Mutating a helical minibinder against a monooxygenase family protein

The binder covered a surface where helices and loops of the target meet the edge of a β-strand, offering hydrophobic side chains, exposed backbone groups and a few charges. The target was an antibiotic biosynthesis monooxygenase family protein from Pseudomonadota, possibly a single domain of it. Nothing was tested at the bench: all structures and effects on binding were model predictions.

Target sequence: MSPHVIETVLFKLKDGITKDAFVETLDAANRFITSCPGFIARRLSCTADGTWIEHIEWESMDHAKAAAAQIGSNSDASAMVQAISGESVTLMHSDLAVSIG

Starting binder: SFRERREELKRMIRELLRMIRELEREIRRSGVSEELLRRIRRLLRATEELMRAVEEFPAPEYLRAYENRFYTLLFPYRNIKFDFEAALRRRAQ

This is the structural model for those sequences.
Amino acid sequence: MSPHVIETVLFKLKDGITKDAFVETLDAANRFITSCPGFIARRLSCTADGTWIEHIEWESMDHAKAAAAQIGSNSDASAMVQAISGESVTLMHSDLAVSIG
Amino acid sequence: SFRERREELKRMIRELLRMIRELEREIRRSGVSEELLRRIRRLLRATEELMRAVEEFPAPEYLRAYENRFYTLLFPYRNIKFDFEAALRRRAQ
């Protein structure tokens, strides 16, 4: 039995993209993300200096991989993906060890 | 298994390398942006470094870090490709 997987993404927005403009992309992106098999939960937050932190829980690594394979060509997620400064990204998958709450 | 996961990762990196090399050729031939050319070449070097690491240092404890790096590298690839296509559309108009 494989543990649940946490997908963590740290990123900055592209120059010229405001926080409000980025937030406007999220309803469509959430339609894609929440429809992906194995999706459990998403939390998206931002530091005062503009670093965004994505935290997605998946039922398995295979589910996370399948979503990653689709997001680059998915029309609902496109605006969100293109607002992100790709060179700023750090992505990690980790095994969920403890969940409280 | 470790061996199966490692071989799958190598296949994914080879495909990404193929895509990056094709995009680099397209950007170079187009002449639309030296900045895009610098970005794709930097991505090419980073992706080649990942492949070398996977091949030369195959210890099982590093595999998750290599996988994380691979998924990280997809972001700049998508950005550069999108920005290039947008630059081509602007030139055509």

The binder made nearly all its initial contacts through its third helix. Each mutant was built on, and compared with, the best design so far, called the parent sequence. All mutations were in the binder.

The first mutant, A46M with F57Y, left predicted affinity about the same. Neither position 46, in the second helix, nor position 57, in a loop, touched the target steadily before or after, which probably explained the indifference. The parent sequence was kept.

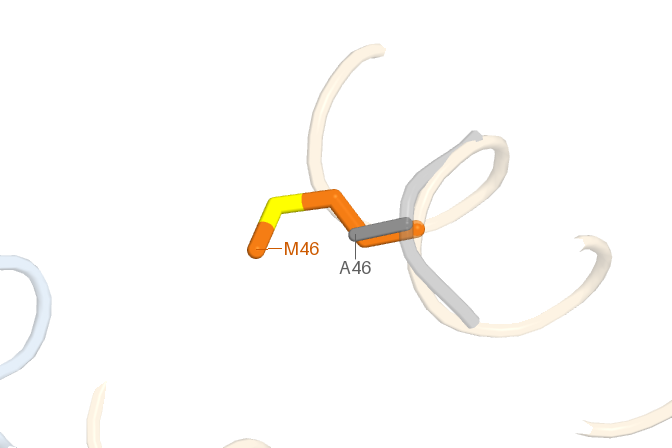
Binder mutation A46M, with no target residue near enough to draw; close-ups show old side chains in gray, new ones in orange and target residues in blue. These views use one predicted model apiece and draw its polar contacts as dashes; the text follows the consensus of the predictions, so the two can differ.

R39S with Y66R was predicted to strengthen binding. In the second helix, R39 had formed a salt bridge with target E87, which serine only grazed. Position 66, in the third helix, had no steady contact as either residue. The contacts did not explain the gain, though that bridge was evidently dispensable. This mutant became the parent sequence.

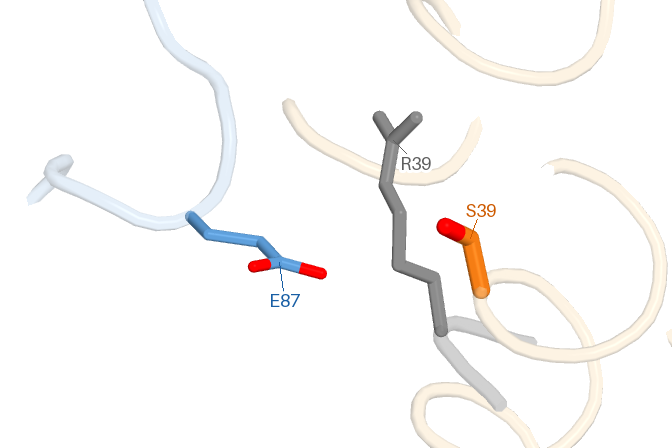
Binder mutation R39S beside target E87.

With N68Q and F82Y, both in the third helix, predicted affinity fell. Glutamine still lay against target M92 and hydrogen-bonded to the backbone of target H93, and tyrosine still met target Q82. However, binder R64 lost its bond to the H93 backbone, and binder F75 left target L91. The longer amide or the added hydroxyl may have nudged the helix. Neither was kept.

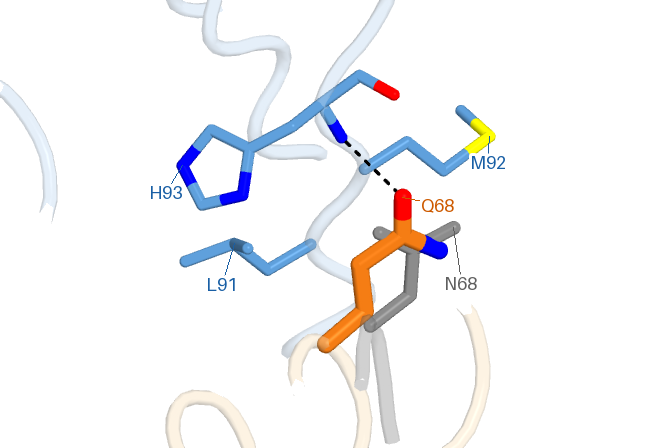
Binder mutation N68Q with target L91, M92 and H93.

The mutant combining S39Q, R78T and N79V was predicted to bind more tightly. Q39 had no steady contact. In the third helix, T78 gave up arginine's hydrogen bond to the backbone of target A68 and only brushed target G72 and V81. V79 replaced asparagine's backbone bonds to target V81, I84 and G86 with packing against V81 and G86. Meanwhile binder F82 gained contact with target G72 and V81, and binder K81 bonded to the G72 backbone, although T72 and F75 of the binder lost some packing. Smaller, less polar residues may have let this end of the helix settle against the target. All three were carried forward, with no way to divide the credit.

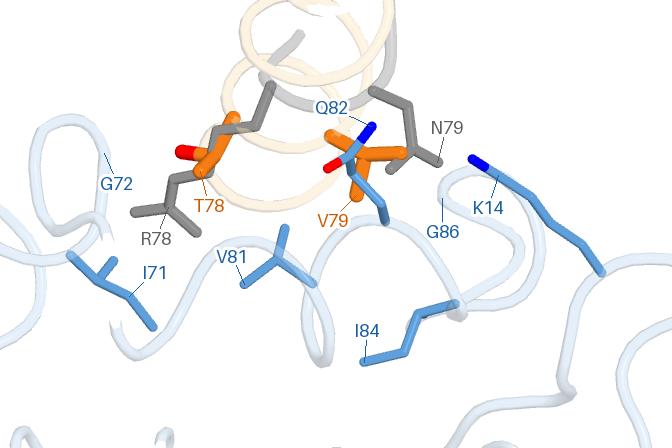
Binder mutations N79V and R78T near target G72, V81, I84 and G86.

R64K with F82A was predicted to weaken binding greatly. Lysine kept the bond to the backbone of target H93 but lost the salt bridge to target D95. The ring of F82 had spanned target G72, S78, V81 and Q82, whereas alanine reached only Q82. Binder V79 and K81 also lost contacts, suggesting that the ring had anchored its neighbors. The parent sequence stood.

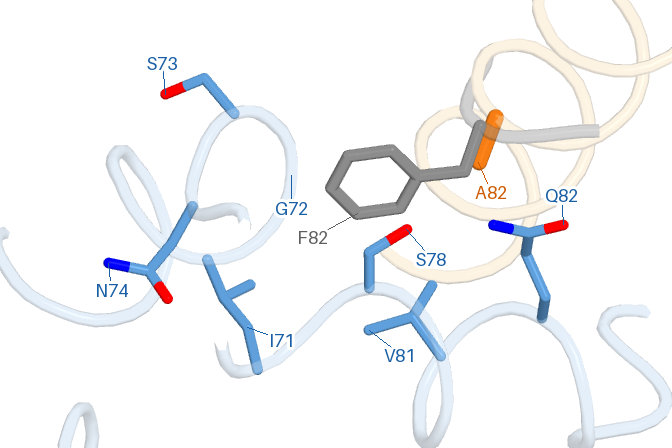
Binder mutation F82A opposite target G72, S78, V81 and Q82.

For L74V with F82W, predicted affinity dropped sharply. In the third helix, valine lost leucine's faint contact with target A68. Tryptophan covered the same target residues as phenylalanine, but binder K81 no longer bonded to target G72. The bulkier ring may have fitted poorly, though these small contact changes hardly accounted for so large a fall. The mutant was set aside.

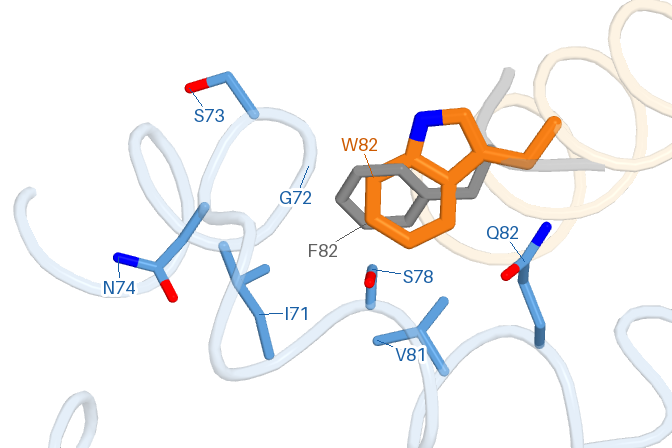
Binder mutation F82W opposite target G72, S78, V81 and Q82.

N68H with F75Y made the binder less likely to bind, by the model. Histidine preserved asparagine's contacts with target M92 and H93. Midway along the third helix, tyrosine stayed on target V89 but exchanged target I84 for V9 and L91. A hydroxyl among such hydrophobic side chains could be costly to bury, although the histidine could also have been responsible. Both were discarded.

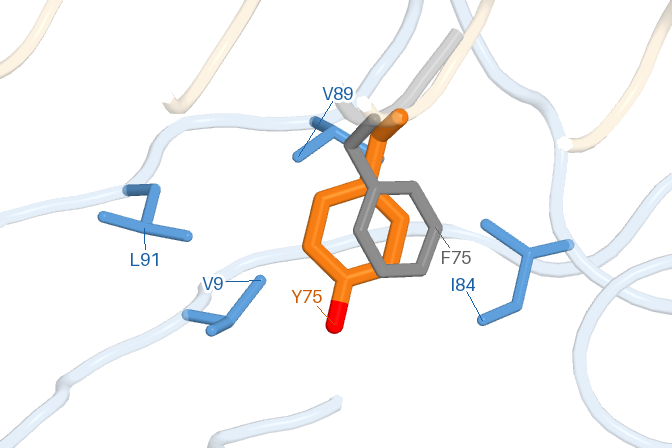
Binder mutation F75Y among target V9, I84, V89 and L91.

With P76Q and T78S, predicted affinity rose. Proline had simply rested against target G86, while glutamine also hydrogen-bonded to its backbone. Serine, like threonine, only skimmed target G72 and V81. Binder Y71, T72 and L74 gained packing on target K65, V89 and A68, respectively. Proline interrupts a helix's own hydrogen bonding, so its removal may have helped seat the third helix. The pair entered the parent sequence.

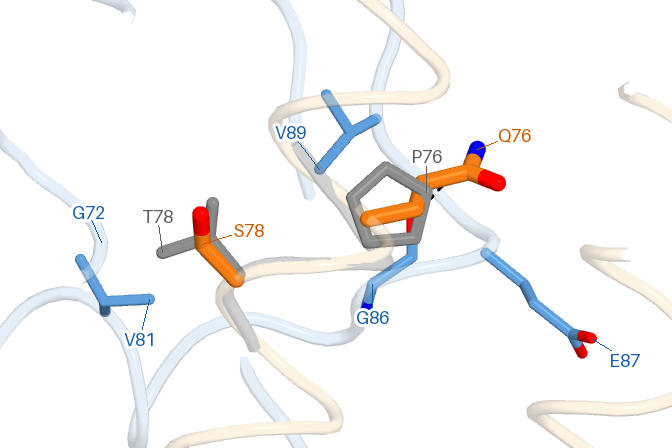
Binder mutations P76Q and T78S near target G72, V81 and G86.

E8L with F75P was predicted to bind far more weakly. In the first helix, leucine could not maintain the salt bridge from E8 to target K65. F75 had nestled among target V81, I84 and V89, but proline scarcely reached V89. Binder Y71, T72 and K81 lost contacts too, consistent with a vacated hydrophobic patch and a distorted helix. Neither mutation was retained.

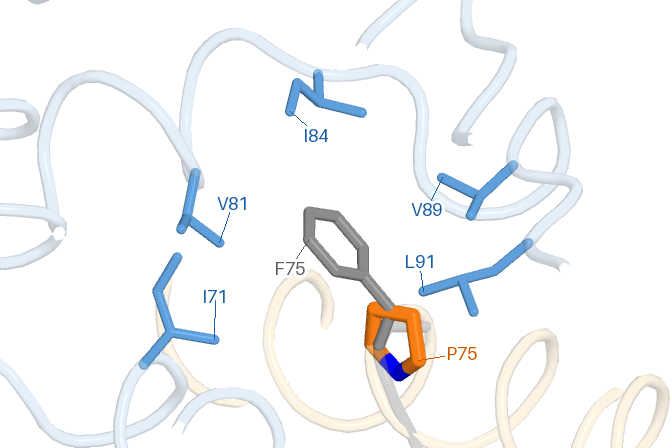
Binder mutation F75P near target V81, I84 and V89.

Together, R42N, Y71L and K81Q caused a large fall in predicted affinity. N42, in the second helix, lost arginine's salt bridge to target E87. The broad ring of Y71 had lain across target M61, K65, A68 and H93, while leucine met only target L91. Q81 lost the bond to the backbone of target G72. Any of these losses could have mattered, and the parent sequence stayed.

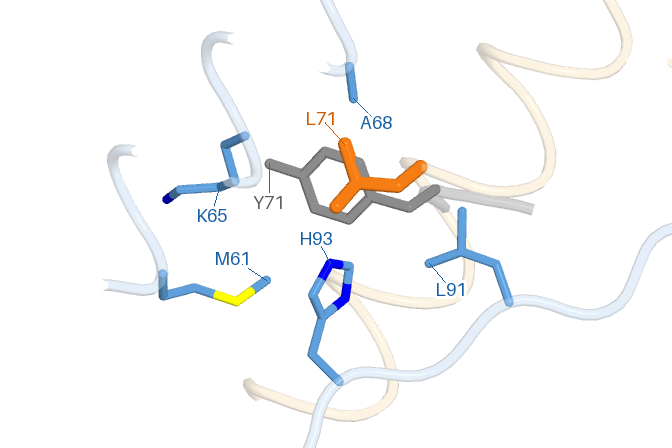
Binder mutation Y71L with target M61, K65, A68, L91 and H93.

The mutant with E8Q and N68Y was much less likely to bind, by the model. Uncharged Q8 lost the bridge to target K65. Y68 kept asparagine's contacts and added packing on target H93, but binder R64 lost its bond to that residue's backbone. The ring may have crowded the strand edge. The mutant was dropped.

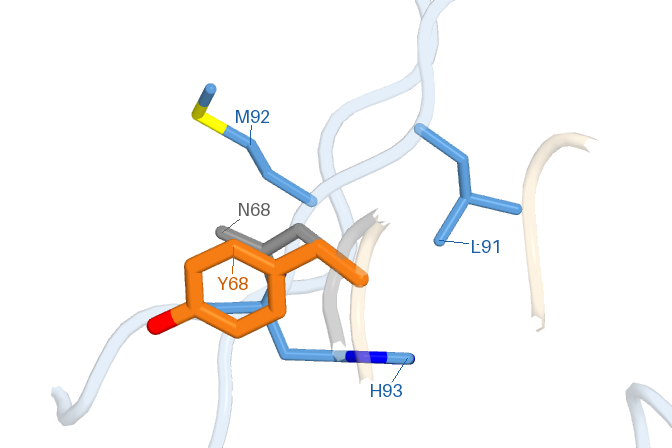
Binder mutation N68Y with target L91, M92 and H93.

E8K with R64Q made little difference to predicted binding. The salt bridges to target K65 and D95 both disappeared, but Q64 still bonded to the backbone of target H93, and binder E67 took over pairing with K65. Neither original bridge therefore seemed essential, which pointed suspicion at F82A, F75P and N68Y in the earlier mutants that had lost one. The parent sequence was unchanged.

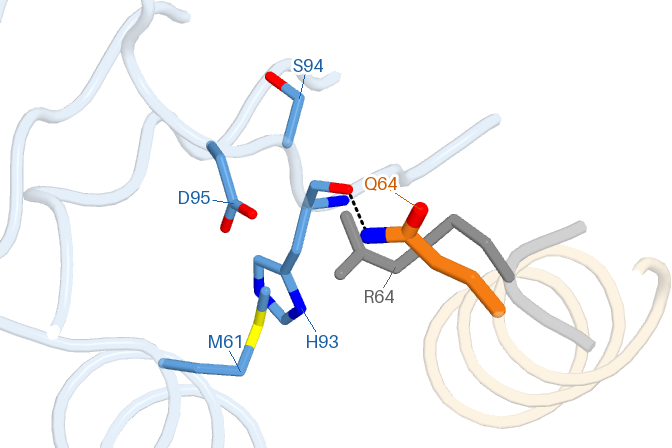
Binder mutation R64Q near target H93 and D95.

Y71L with K81S was predicted to weaken binding substantially. Leucine again traded tyrosine's broad footprint for target L91 alone, and serine made no bond to target G72. Binder R42 was intact this time, so changes at 71 and 81 sufficed for a large loss, probably because neither shorter residue could reach the old partners. Both were rejected.

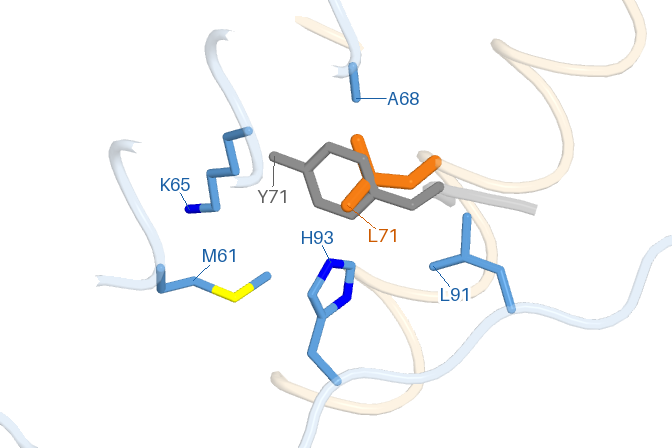
Binder mutation Y71L with target M61, K65, A68, L91 and H93.

For V79R with F82L, predicted affinity fell steeply. Arginine added packing and a backbone bond at target I84, but brought a positive charge close to target K14. Leucine held target V81 and Q82 while losing G72, S73 and S78, and binder K81 lost its bond to G72. Charge repulsion and the missing flat ring were both plausible causes. The parent sequence was retained.

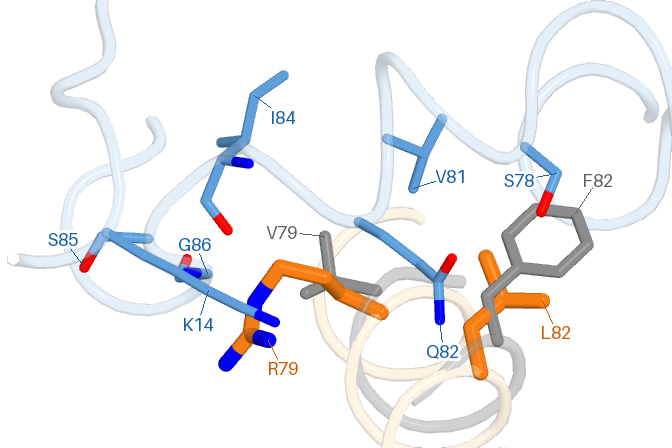
Binder mutations F82L and V79R near target K14, S78, V81, Q82 and I84.

The combination of Y71N, Q76N and A86T was predicted to bind more weakly. N71 touched only target L91, and N76, shorter than glutamine, stayed against target G86 without the hydrogen bond. Late in the third helix, T86 bonded to target Q82, which alanine had barely reached, but this apparently did not compensate. The fall was milder than when 71 and 81 changed together, hinting that binder K81 contributed. None was carried forward.

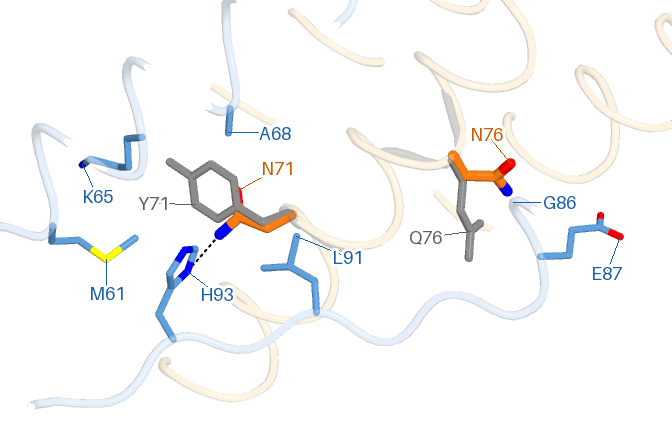
Binder mutations Y71N and Q76N with target M61, K65, A68, G86, L91 and H93.

N68W, T72I and K81L together were predicted to weaken binding severely. Tryptophan lay on target L91 and M92 without bonding to the H93 backbone, and binder R64 lost its bond there too. Isoleucine touched target T90 and L91 but lacked threonine's hydroxyl for bonding to the L91 backbone. L81 lost the bond to target G72. Hydrophobic replacements probably left these backbone groups without partners. The mutant was not kept.

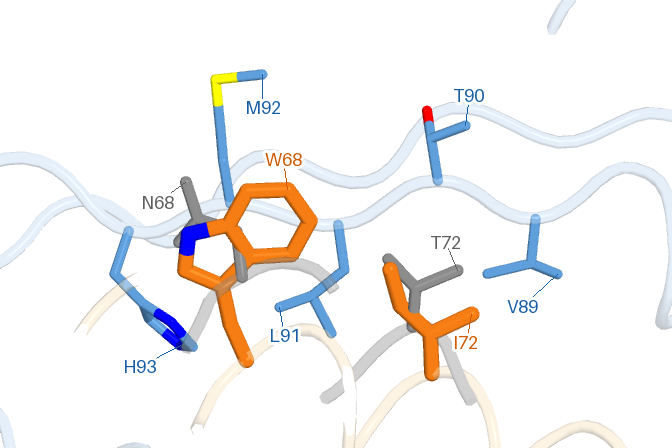
Binder mutations N68W and T72I along target V89 to H93.

The best design overall carried R39Q, Y66R, P76Q, R78S and N79V. It was predicted to bind far more tightly than the start, with a confidently modelled interface.

Final binder: SFRERREELKRMIRELLRMIRELEREIRRSGVSEELLRQIRRLLRATEELMRAVEEFPAPEYLRARENRFYTLLFQYSVIKFDFEAALRRRAQ

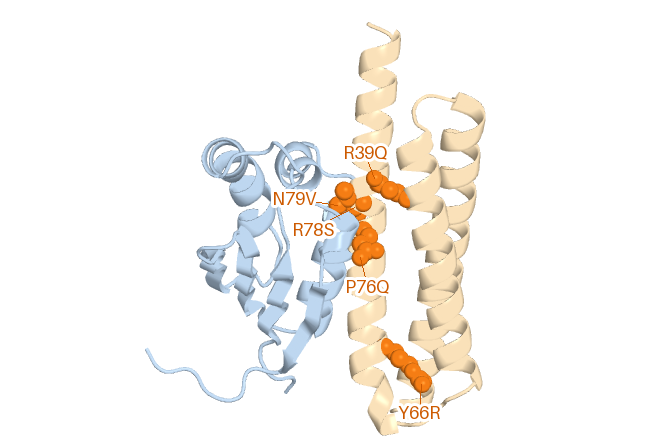
The final complex, with the target pale blue, the binder pale orange and side chains that differ from the start as orange spheres.

No mutation was tested alone, so the preferences at each position remained inferences. The predictions favored a helix with three aromatic anchors: Y71 across target M61, K65, A68 and H93, F75 among target V81, I84 and V89, and F82 over target G72, S73, S78, V81 and Q82. They also favored polar side chains that met the target's backbone: R64 and the compact N68 at target H93, T72 at target L91, Q76 at target G86 and K81 at target G72. A small residue at binder position 78 and valine at 79 accompanied predicted gains.

Salt bridges ran from binder E8, R42, R64 and D83 to target K65, E87, D95 and K14, respectively, and those from E8 and R64 appeared replaceable. The predictions argued against changing the aromatic anchors, enlarging N68, replacing K81 or stripping the polar groups facing the strand edge. Proline within the binding helix and added positive charge near target K14 also appeared best avoided.